# Mutating a nanobody against a PIN-family toxin

The target is a putative PIN-family toxin component of a toxin-antitoxin system from Cyanophyceae, possibly a single domain of it.

Target sequence: MKFIIDTNVLVSAILKGREPREVIQFVVDSPNCEWVVSEEILAEYQDVLSRKKFKLTDEVRKEWLDIIDLVTTLVDVRVTIDYY

The site is mostly helical. Target residues Ile24, Val28, Val60, Trp64, Ile67, Leu70 and Val71 offer a hydrophobic surface, alongside polar Gln25, basic Lys16 and Arg21, and acidic Asp29, Glu63 and Asp66. The binder is a 125-residue nanobody that engages it through CDR3.

Starting nanobody: QVQLVESGGGSVQAGGSLRLSCAASGYTGSIKIMGWFRQAPGKEREGVAALDTGDGSTYYADSVKGRFTVSLDNAKNTVYLQMNSLKPEDTALYYCAASDLRFRIVDMISLYDYWGQGTQVTVSA

Structure prediction before any mutation:
Amino acid sequence: MKFIIDTNVLVSAILKGREPREVIQFVVDSPNCEWVVSEEILAEYQDVLSRKKFKLTDEVRKEWLDIIDLVTTLVDVRVTIDYY
Amino acid sequence: QVQLVESGGGSVQAGGSLRLSCAASGYTGSIKIMGWFRQAPGKEREGVAALDTGDGSTYYADSVKGRFTVSLDNAKNTVYLQMNSLKPEDTALYYCAASDLRFRIVDMISLYDYWGQGTQVTVSA
């Protein structure tokens, strides 16, 4: 089963929110679950984690982006134009 | 609400051995990963070893692989770091850490939610 984790859930988990961390833990621990991202979702993660209101240091932000790259599967959303 | 208390630090000659302990107390049922970090003077804190509390899998930094062994006593909620063939460059303040997230990653500080106060290890040439 493939899951997209909402950006707000990710940010809240990084900021130590209990329920959002349980969501991420469930997806990561379950052998039938896969955390998937698209290029657009990755760009949204990068943008939101850079926002000053969350007060993430560059080091923490980089670590979490590295974690996301390590644990997620990039899904190519190919818009196949069928010429049939 | 997890407290981590390290012990077992001290001074030893190069080639010697030490065993560190980290006792966990409080609400420990949520802990998925326990790990060891170290920080030498003037250097960044770096990951040394990690243990998955669920399946007992262990992970090590390249600099300590083959010399250090992390283990868990579930009955005592205590993780150990056995350090053999110690070198002067192993001199550091050693921290126990724990995470609620099962990411099996040794060297990412922001994954770890709970930290001990540290125990000093000094290795003389």
């Amino acid at each position: 089963m493939k899951f997209i984790i909402d950006t707000n859930v990710l940010v809240s988990a990084i900021l130590k929110g209990r329920e959002p961390r349980e969501v991420i833990q469930f997806v990561v621990d379950s052998p039938n679950c896969e955390w998937v991202v698209s290029e657009e979702i990755l760009a949204e993660y990068q943008d939101v984690l850079s926002r000053k209101k969350f007060k993430l240091t560059d080091e923490v932000r980089k670590e979490w982006l590295d974690i996301i790259d390590l644990v997620t599967t990039l899904v190519d959303v190919r818009v196949t134009i069928d010429y049939y | 609400q997890v407290q981590l208390v390290e012990s077992g630090g001290g001074s030893v000659q190069a080639g010697g051995s030490l065993r560190l302990s980290c006792a966990a107390s409080g609400y420990t049922g949520s802990i998925k990963i326990m790990g060891w970090f170290r920080q030498a003077p003037g250097k960044e804190r770096e990951g040394v070893a990690a243990l998955d509390t669920g399946d007992g899998s262990t992970y090590y930094a390249d600099s300590v692989k083959g010399r250090f062994t992390v283990s868990l006593d579930n009955a005592k909620n205590t993780v150990y770091l056995q350090m053999n063939s110690l070198k002067p460059e192993d001199t550091a303040l050693y921290y126990c850490a724990a995470s609620d997230l099962r990411f099996r990653i040794v060297d990412m500080i922001s994954l770890y939610d709970y930290w001990g106060q540290g125990t000093q290890v000094t290795v003389s040439a």

Numbering runs sequentially along each chain, not by an antibody scheme. All structures and binding outcomes here are computed, and none is measured. Each mutant is made from the running best and compared with it.

## M108F

Predicted affinity is higher with M108F, which becomes the running best. In CDR3, Met108 lies against target Glu63, Asp66 and Ile67; phenylalanine trades Asp66 for Trp64, while binder Asp113 gains packing on target Lys16. A rigid aromatic ring plausibly suits this hydrophobic edge better than a flexible chain.

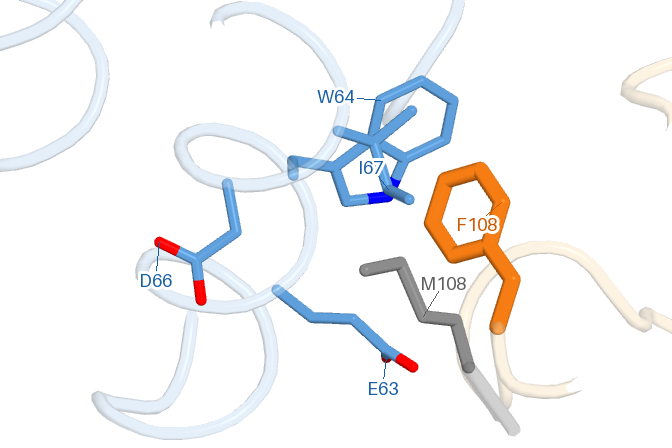
M108F beside target Glu63, Trp64, Asp66 and Ile67, with the old side chain gray, the new one orange and target residues blue. Dashes in these pictures mark polar contacts in a single prediction; a bond that most other predictions lack is treated as absent in the text.

## L101I

L101I lowers predicted affinity. Both side chains rest on target Arg21 and Gln25, though binder Asp113 loses its packing on Lys16. The local contacts explain little; branching nearer the backbone may fit less comfortably.

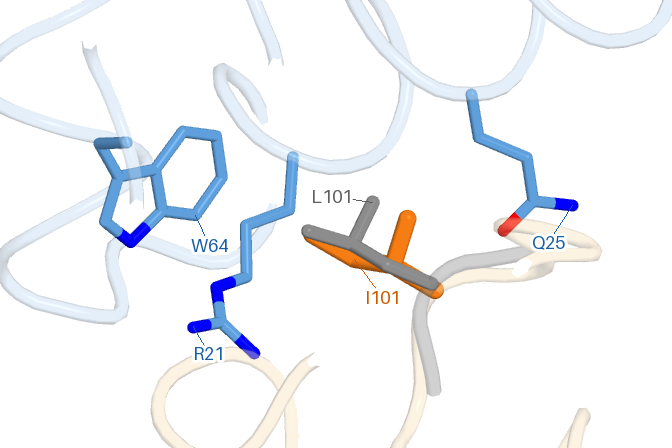
L101I with target Arg21, Gln25 and Trp64.

## L101I and S110I

With L101I and S110I together, predicted affinity is far lower, and no reliable pose emerges. Binder Ser110 normally touches target Val60 and hydrogen-bonds to Glu63 and Trp64. Isoleucine has no hydroxyl, which may explain why the pair fares worse than L101I alone.

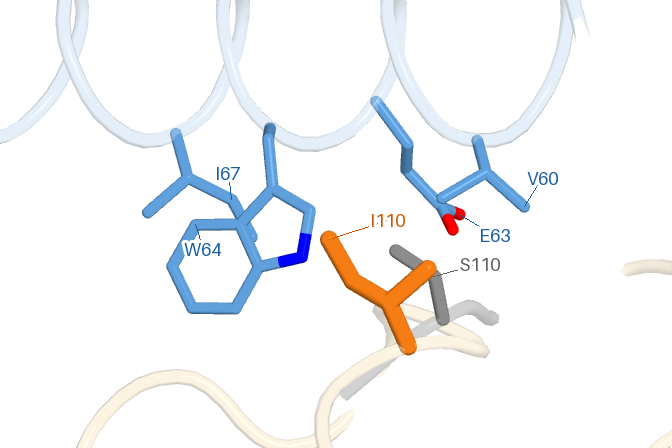
S110I with target Val60, Glu63, Trp64 and Ile67.

## F108L

F108L brings much lower predicted affinity. The ring's contacts with target Glu63, Trp64 and Ile67 give way to an uncertain placement of the whole nanobody. Leucine is hydrophobic too, so that property alone seems insufficient.

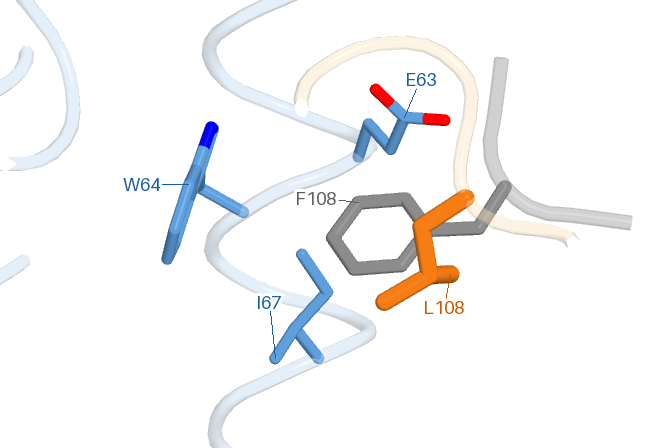
F108L with target Glu63, Trp64 and Ile67.

## F108S and D113T

Predicted affinity is lower for F108S with D113T. Ser108 only grazes target Glu63 and Ile67, and Thr113 replaces salt bridges to Lys16 and Arg21 with a hydrogen bond to Arg21. Binder Lys32 gains contact with target Gln25, and binder Leu111 with Arg21 and Trp64, apparently without compensating. Neither mutation can be blamed alone.

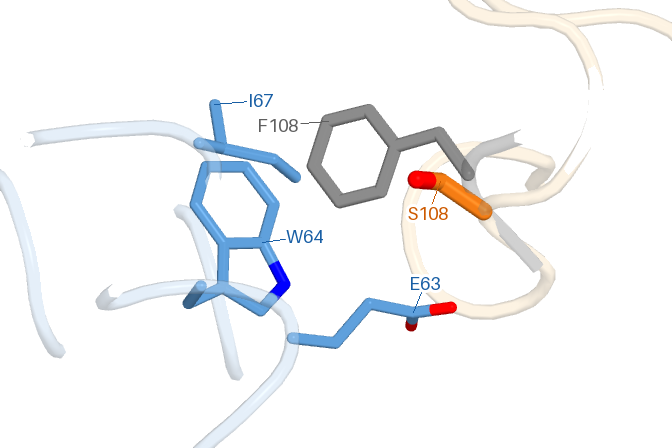
F108S with target Glu63, Trp64 and Ile67.

## F108I

For F108I, predicted affinity is far lower. The complex cannot be modelled confidently, and isoleucine may be a poor substitute for the flat ring against target Trp64 and Ile67. Yet the smaller serine keeps a pose in its double mutant, so size is not the whole explanation.

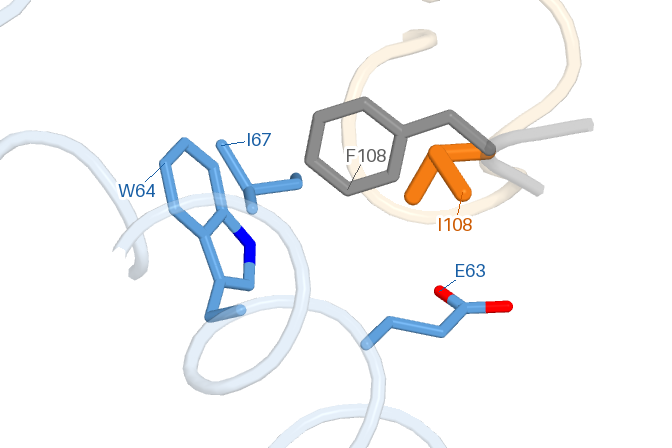
F108I with target Glu63, Trp64 and Ile67.

## L101E

L101E makes predicted affinity much lower, leaving no dependable pose. Target Arg21 might seem a partner for glutamate, but binder Leu101 packs against that residue and Gln25, close to Trp64. Partly burying a charge there is probably costly.

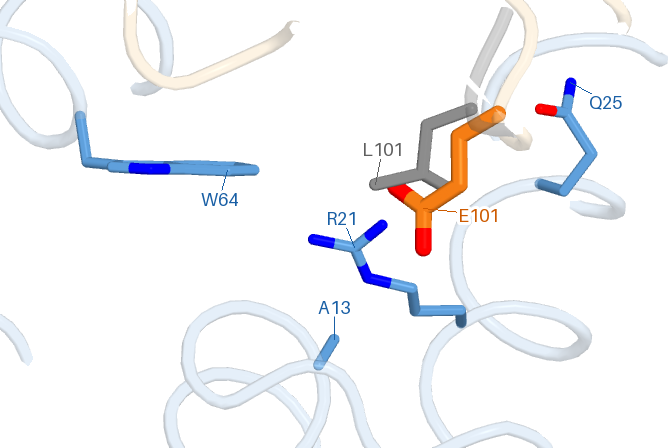
L101E laid onto the earlier design's pose, with target Ala13, Arg21, Gln25 and Trp64.

## F103K

Predicted affinity falls sharply with F103K. Binder Phe103 sits among target Ile24, Val28, Trp64, Ile67 and Val71, whereas the lysine mutant has no convincing placement. This hydrophobic pocket likely offers nothing to offset stripping water from a charged amine.

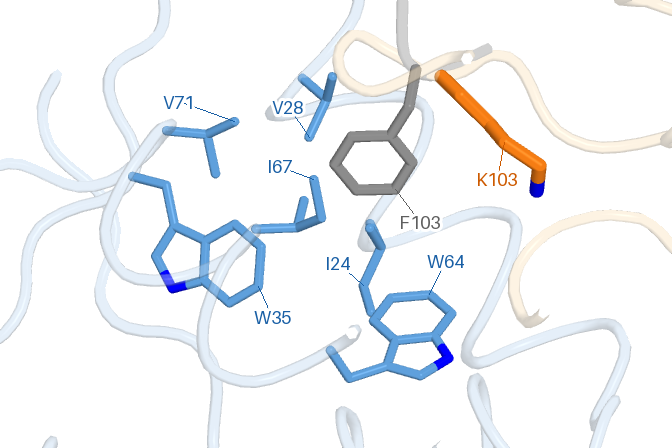
F103K laid onto the earlier design's pose, with target Ile24, Val28, Trp35, Trp64, Ile67 and Val71.

## K32I

K32I, in CDR1, gives lower predicted affinity. Lys32 only brushes target Gln25, yet with isoleucine the pose becomes uncertain. So faint a contact does not explain the result.

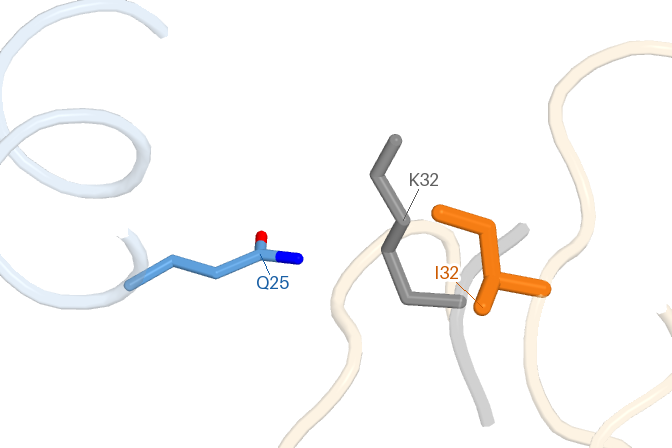
K32I with target Gln25.

## L101M and F108N

Combining L101M and F108N leaves predicted affinity far lower, with no trustworthy pose. Methionine adds flexibility against target Arg21 and Gln25, while asparagine puts a polar amide where the ring meets Trp64 and Ile67. Either could be responsible.

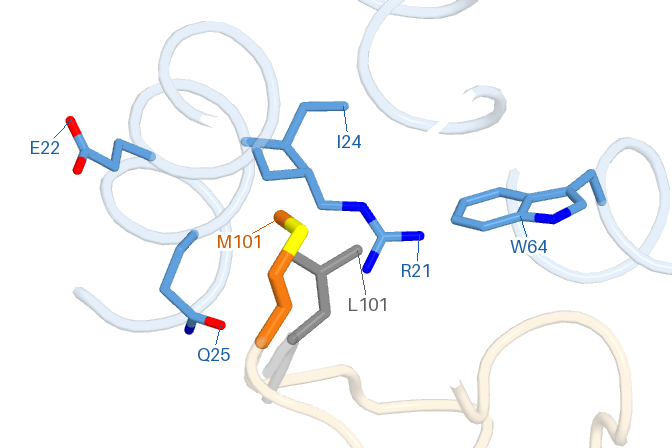
L101M laid onto the earlier design's pose, with target Arg21, Glu22, Ile24, Gln25 and Trp64.

## R102P

Under R102P, predicted affinity is much lower and the binding mode is unresolved. Binder Arg102 forms a salt bridge with target Asp29 and a backbone hydrogen bond to Gln25. Proline removes both the charge and the backbone NH, and may also distort CDR3.

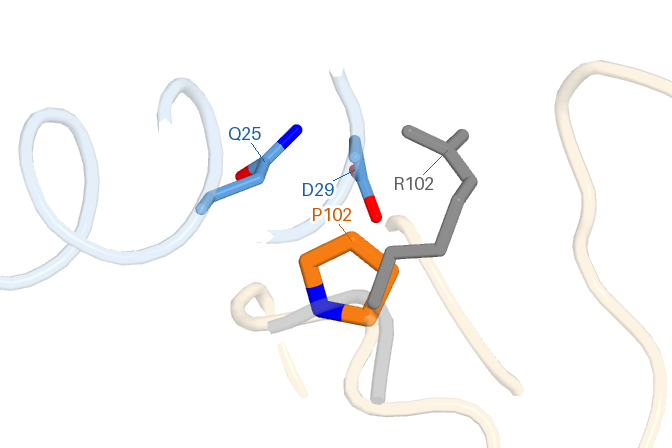
R102P with target Gln25 and Asp29.

## S110R

S110R yields far lower predicted affinity, without a credible pose. Although target Glu63 could attract arginine, the space that serine occupies between Val60, Glu63 and Trp64 is probably too tight for it, and the hydroxyl is gone.

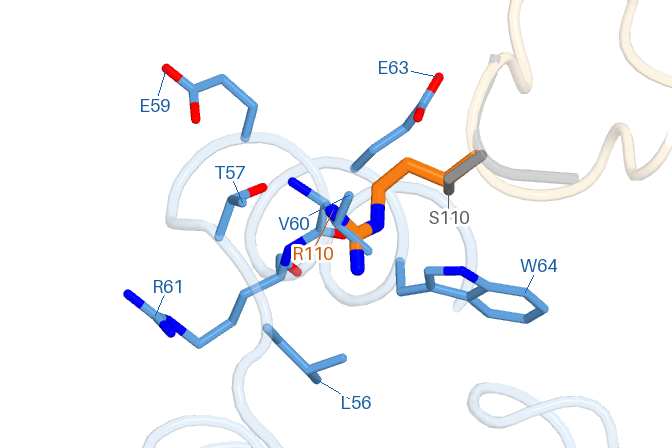
S110R laid onto the earlier design's pose, with target Leu56, Thr57, Glu59, Val60, Arg61, Glu63 and Trp64.

## D100F and F108L

Predicted affinity is much lower with D100F and F108L, and the nanobody cannot be placed confidently. D100F removes the carboxylate that pairs with target Arg21. Because F108L alone already loses the pose, this says little about position 100.

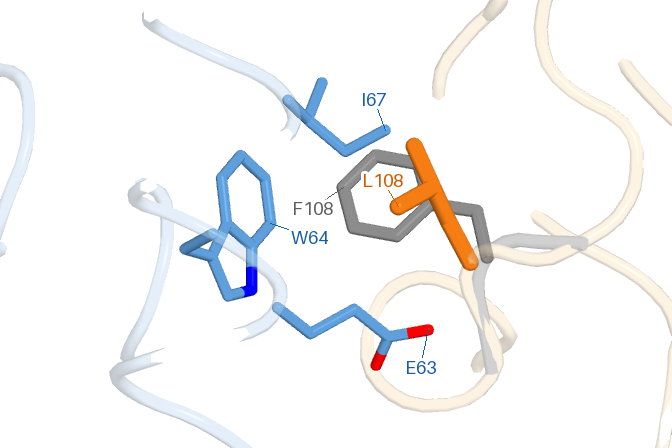
F108L laid onto the earlier design's pose, with target Glu63, Trp64 and Ile67.

## I109M and D113L

I109M with D113L gives far higher predicted affinity, and both carry forward into the running best. Met109 keeps the backbone hydrogen bond to target Glu63. Leu113 gives up the salt bridges to Lys16 and Arg21 but packs on both, plausibly along their hydrocarbon stems; exposed salt bridges often contribute little.

Elsewhere, binder Lys32 and Asp100 gain packing on target Gln25 and Arg21 respectively. Binder Phe108 shifts from Trp64 to Asp66, and Ile105 loosens from Ile67. No mutant isolates either mutation, so the credit belongs to the pair.

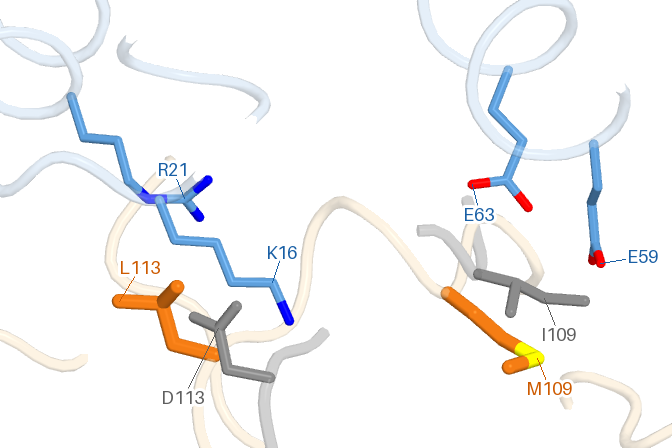
D113L and I109M with target Lys16, Arg21, Glu59 and Glu63.

## L113W

With L113W, predicted affinity is far lower. Leucine's packing on target Lys16 and Arg21 is replaced by no reliable pose. The indole may be too bulky where smaller side chains can be accommodated.

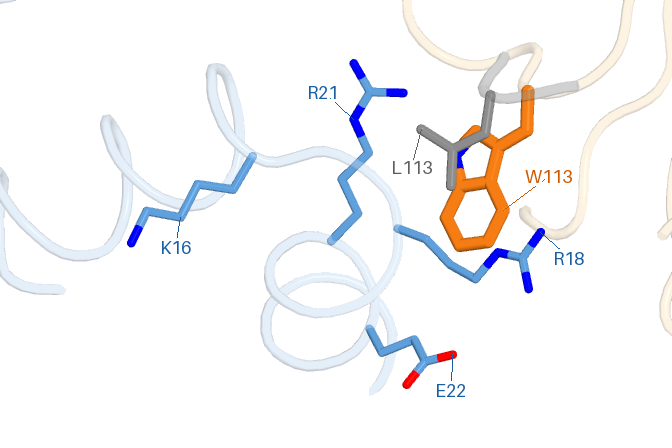
L113W with target Lys16, Arg18, Arg21 and Glu22.

## F108L and S110D

F108L plus S110D lowers predicted affinity greatly, and the pose is uncertain. Leucine removes the ring from target Glu63, Asp66 and Ile67, while aspartate brings negative charge beside Glu63. Repulsion is plausible, but F108L is damaging alone in the earlier background.

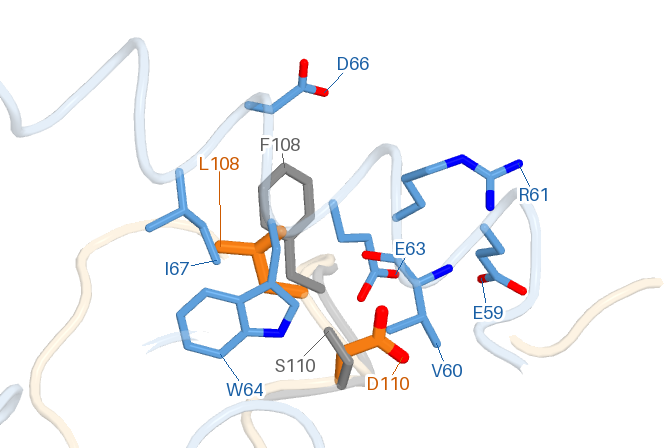
S110D and F108L laid onto the earlier design's pose, with target Glu59, Val60, Arg61, Glu63, Trp64, Asp66 and Ile67.

## Y112H

Much lower predicted affinity follows Y112H, with no confidently modelled complex. Binder Tyr112 scarcely reaches target Lys16, so direct contacts do not account for this. It may instead support the shape of CDR3.

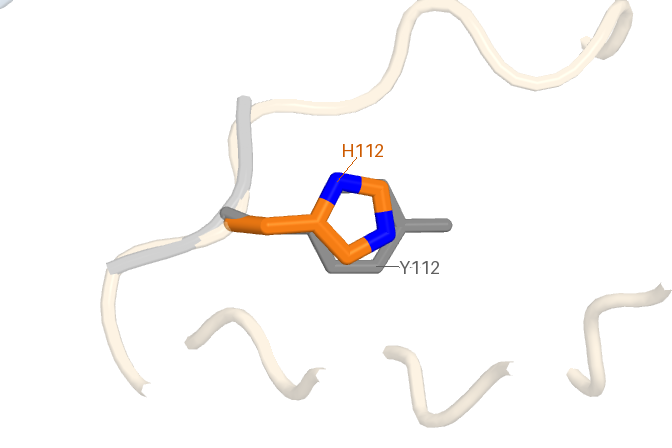
Y112H laid onto the earlier design's pose, with no target residue close enough to draw.

## R102S and F108I

The R102S and F108I mutant has lower predicted affinity. Ser102 keeps the backbone bond to target Gln25 and adds a side-chain hydrogen bond to it, but loses Asp29. Ile108 retains Glu63 and Ile67 without Asp66, and binder Met109 loses its bond to Glu63. The pose survives Ile108 here, suggesting that its cost depends on the surrounding sequence.

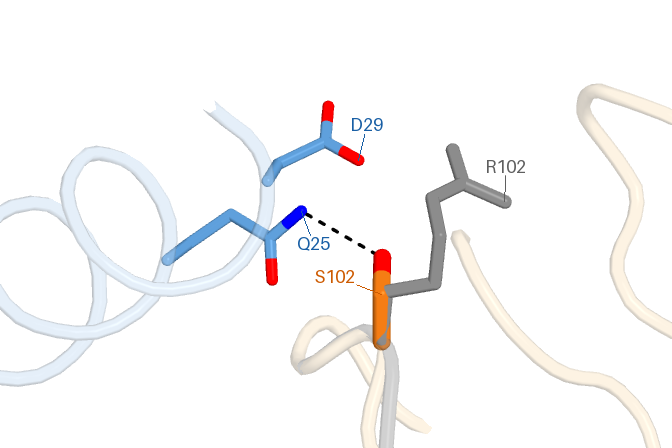
R102S with target Gln25 and Asp29.

## I105F

Predicted affinity is higher with I105F, and the mutation is kept. Ile105 makes only glancing contact with target Ile67 and Leu70, whereas phenylalanine settles on Leu70 and Val71. Binder Phe108 also reaches Leu70, although Asp100 loses its packing on Arg21. The larger ring probably covers hydrophobic surface that isoleucine leaves exposed.

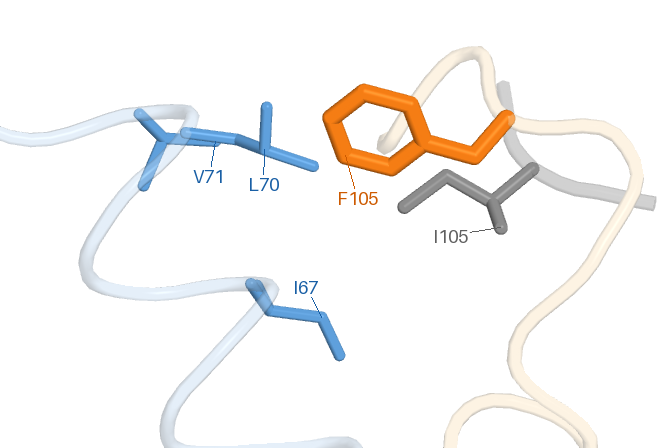
I105F with target Ile67, Leu70 and Val71.

## The resulting design

The overall best carries I105F, M108F, I109M and D113L. Its predicted affinity is far higher than that of the start, and its modelled interface is confident.

Final nanobody: QVQLVESGGGSVQAGGSLRLSCAASGYTGSIKIMGWFRQAPGKEREGVAALDTGDGSTYYADSVKGRFTVSLDNAKNTVYLQMNSLKPEDTALYYCAASDLRFRFVDFMSLYLYWGQGTQVTVSA

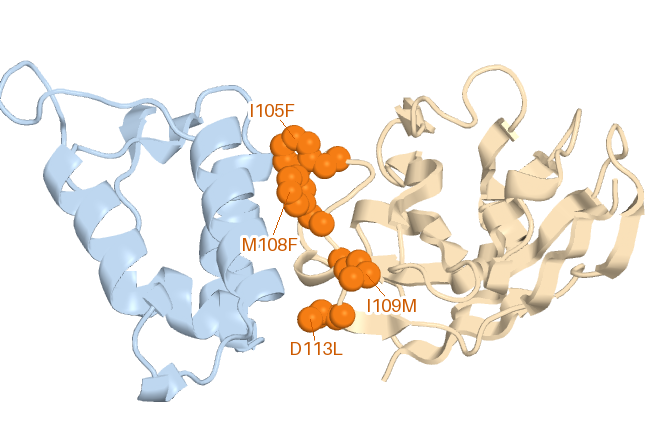
The whole final complex, with the target pale blue, the binder pale orange and side chains that differ from the start as orange spheres.

## What this target wants

The predictions favor a CDR3 that covers the hydrophobic helical surface with aromatic rings: Phe103 in the pocket around target Trp64, Phe105 on Leu70 and Val71, and Phe108 along Glu63, Asp66, Ile67 and Leu70. Binder Leu101 and Leu111 add packing on target Trp64. Leu113 against target Lys16 and Arg21 is favored together with Met109.

Around this core, the favored design keeps specific polar contacts. The small hydroxyl side chain of binder Ser110 bonds to target Glu63 and Trp64, Arg102 pairs with Asp29, and Asp100 with Arg21. The binder backbone at 102, 109 and 110, and at 111, bonds to target Gln25, Glu63 and Arg21 respectively.

The predictions disfavor charge at binder positions 101 and 103, isoleucine at 101, proline at 102, leucine or isoleucine at 108, bulk at 110 and tryptophan at 113. They also favor keeping binder Lys32 and Tyr112, whose importance is not apparent from their light contacts.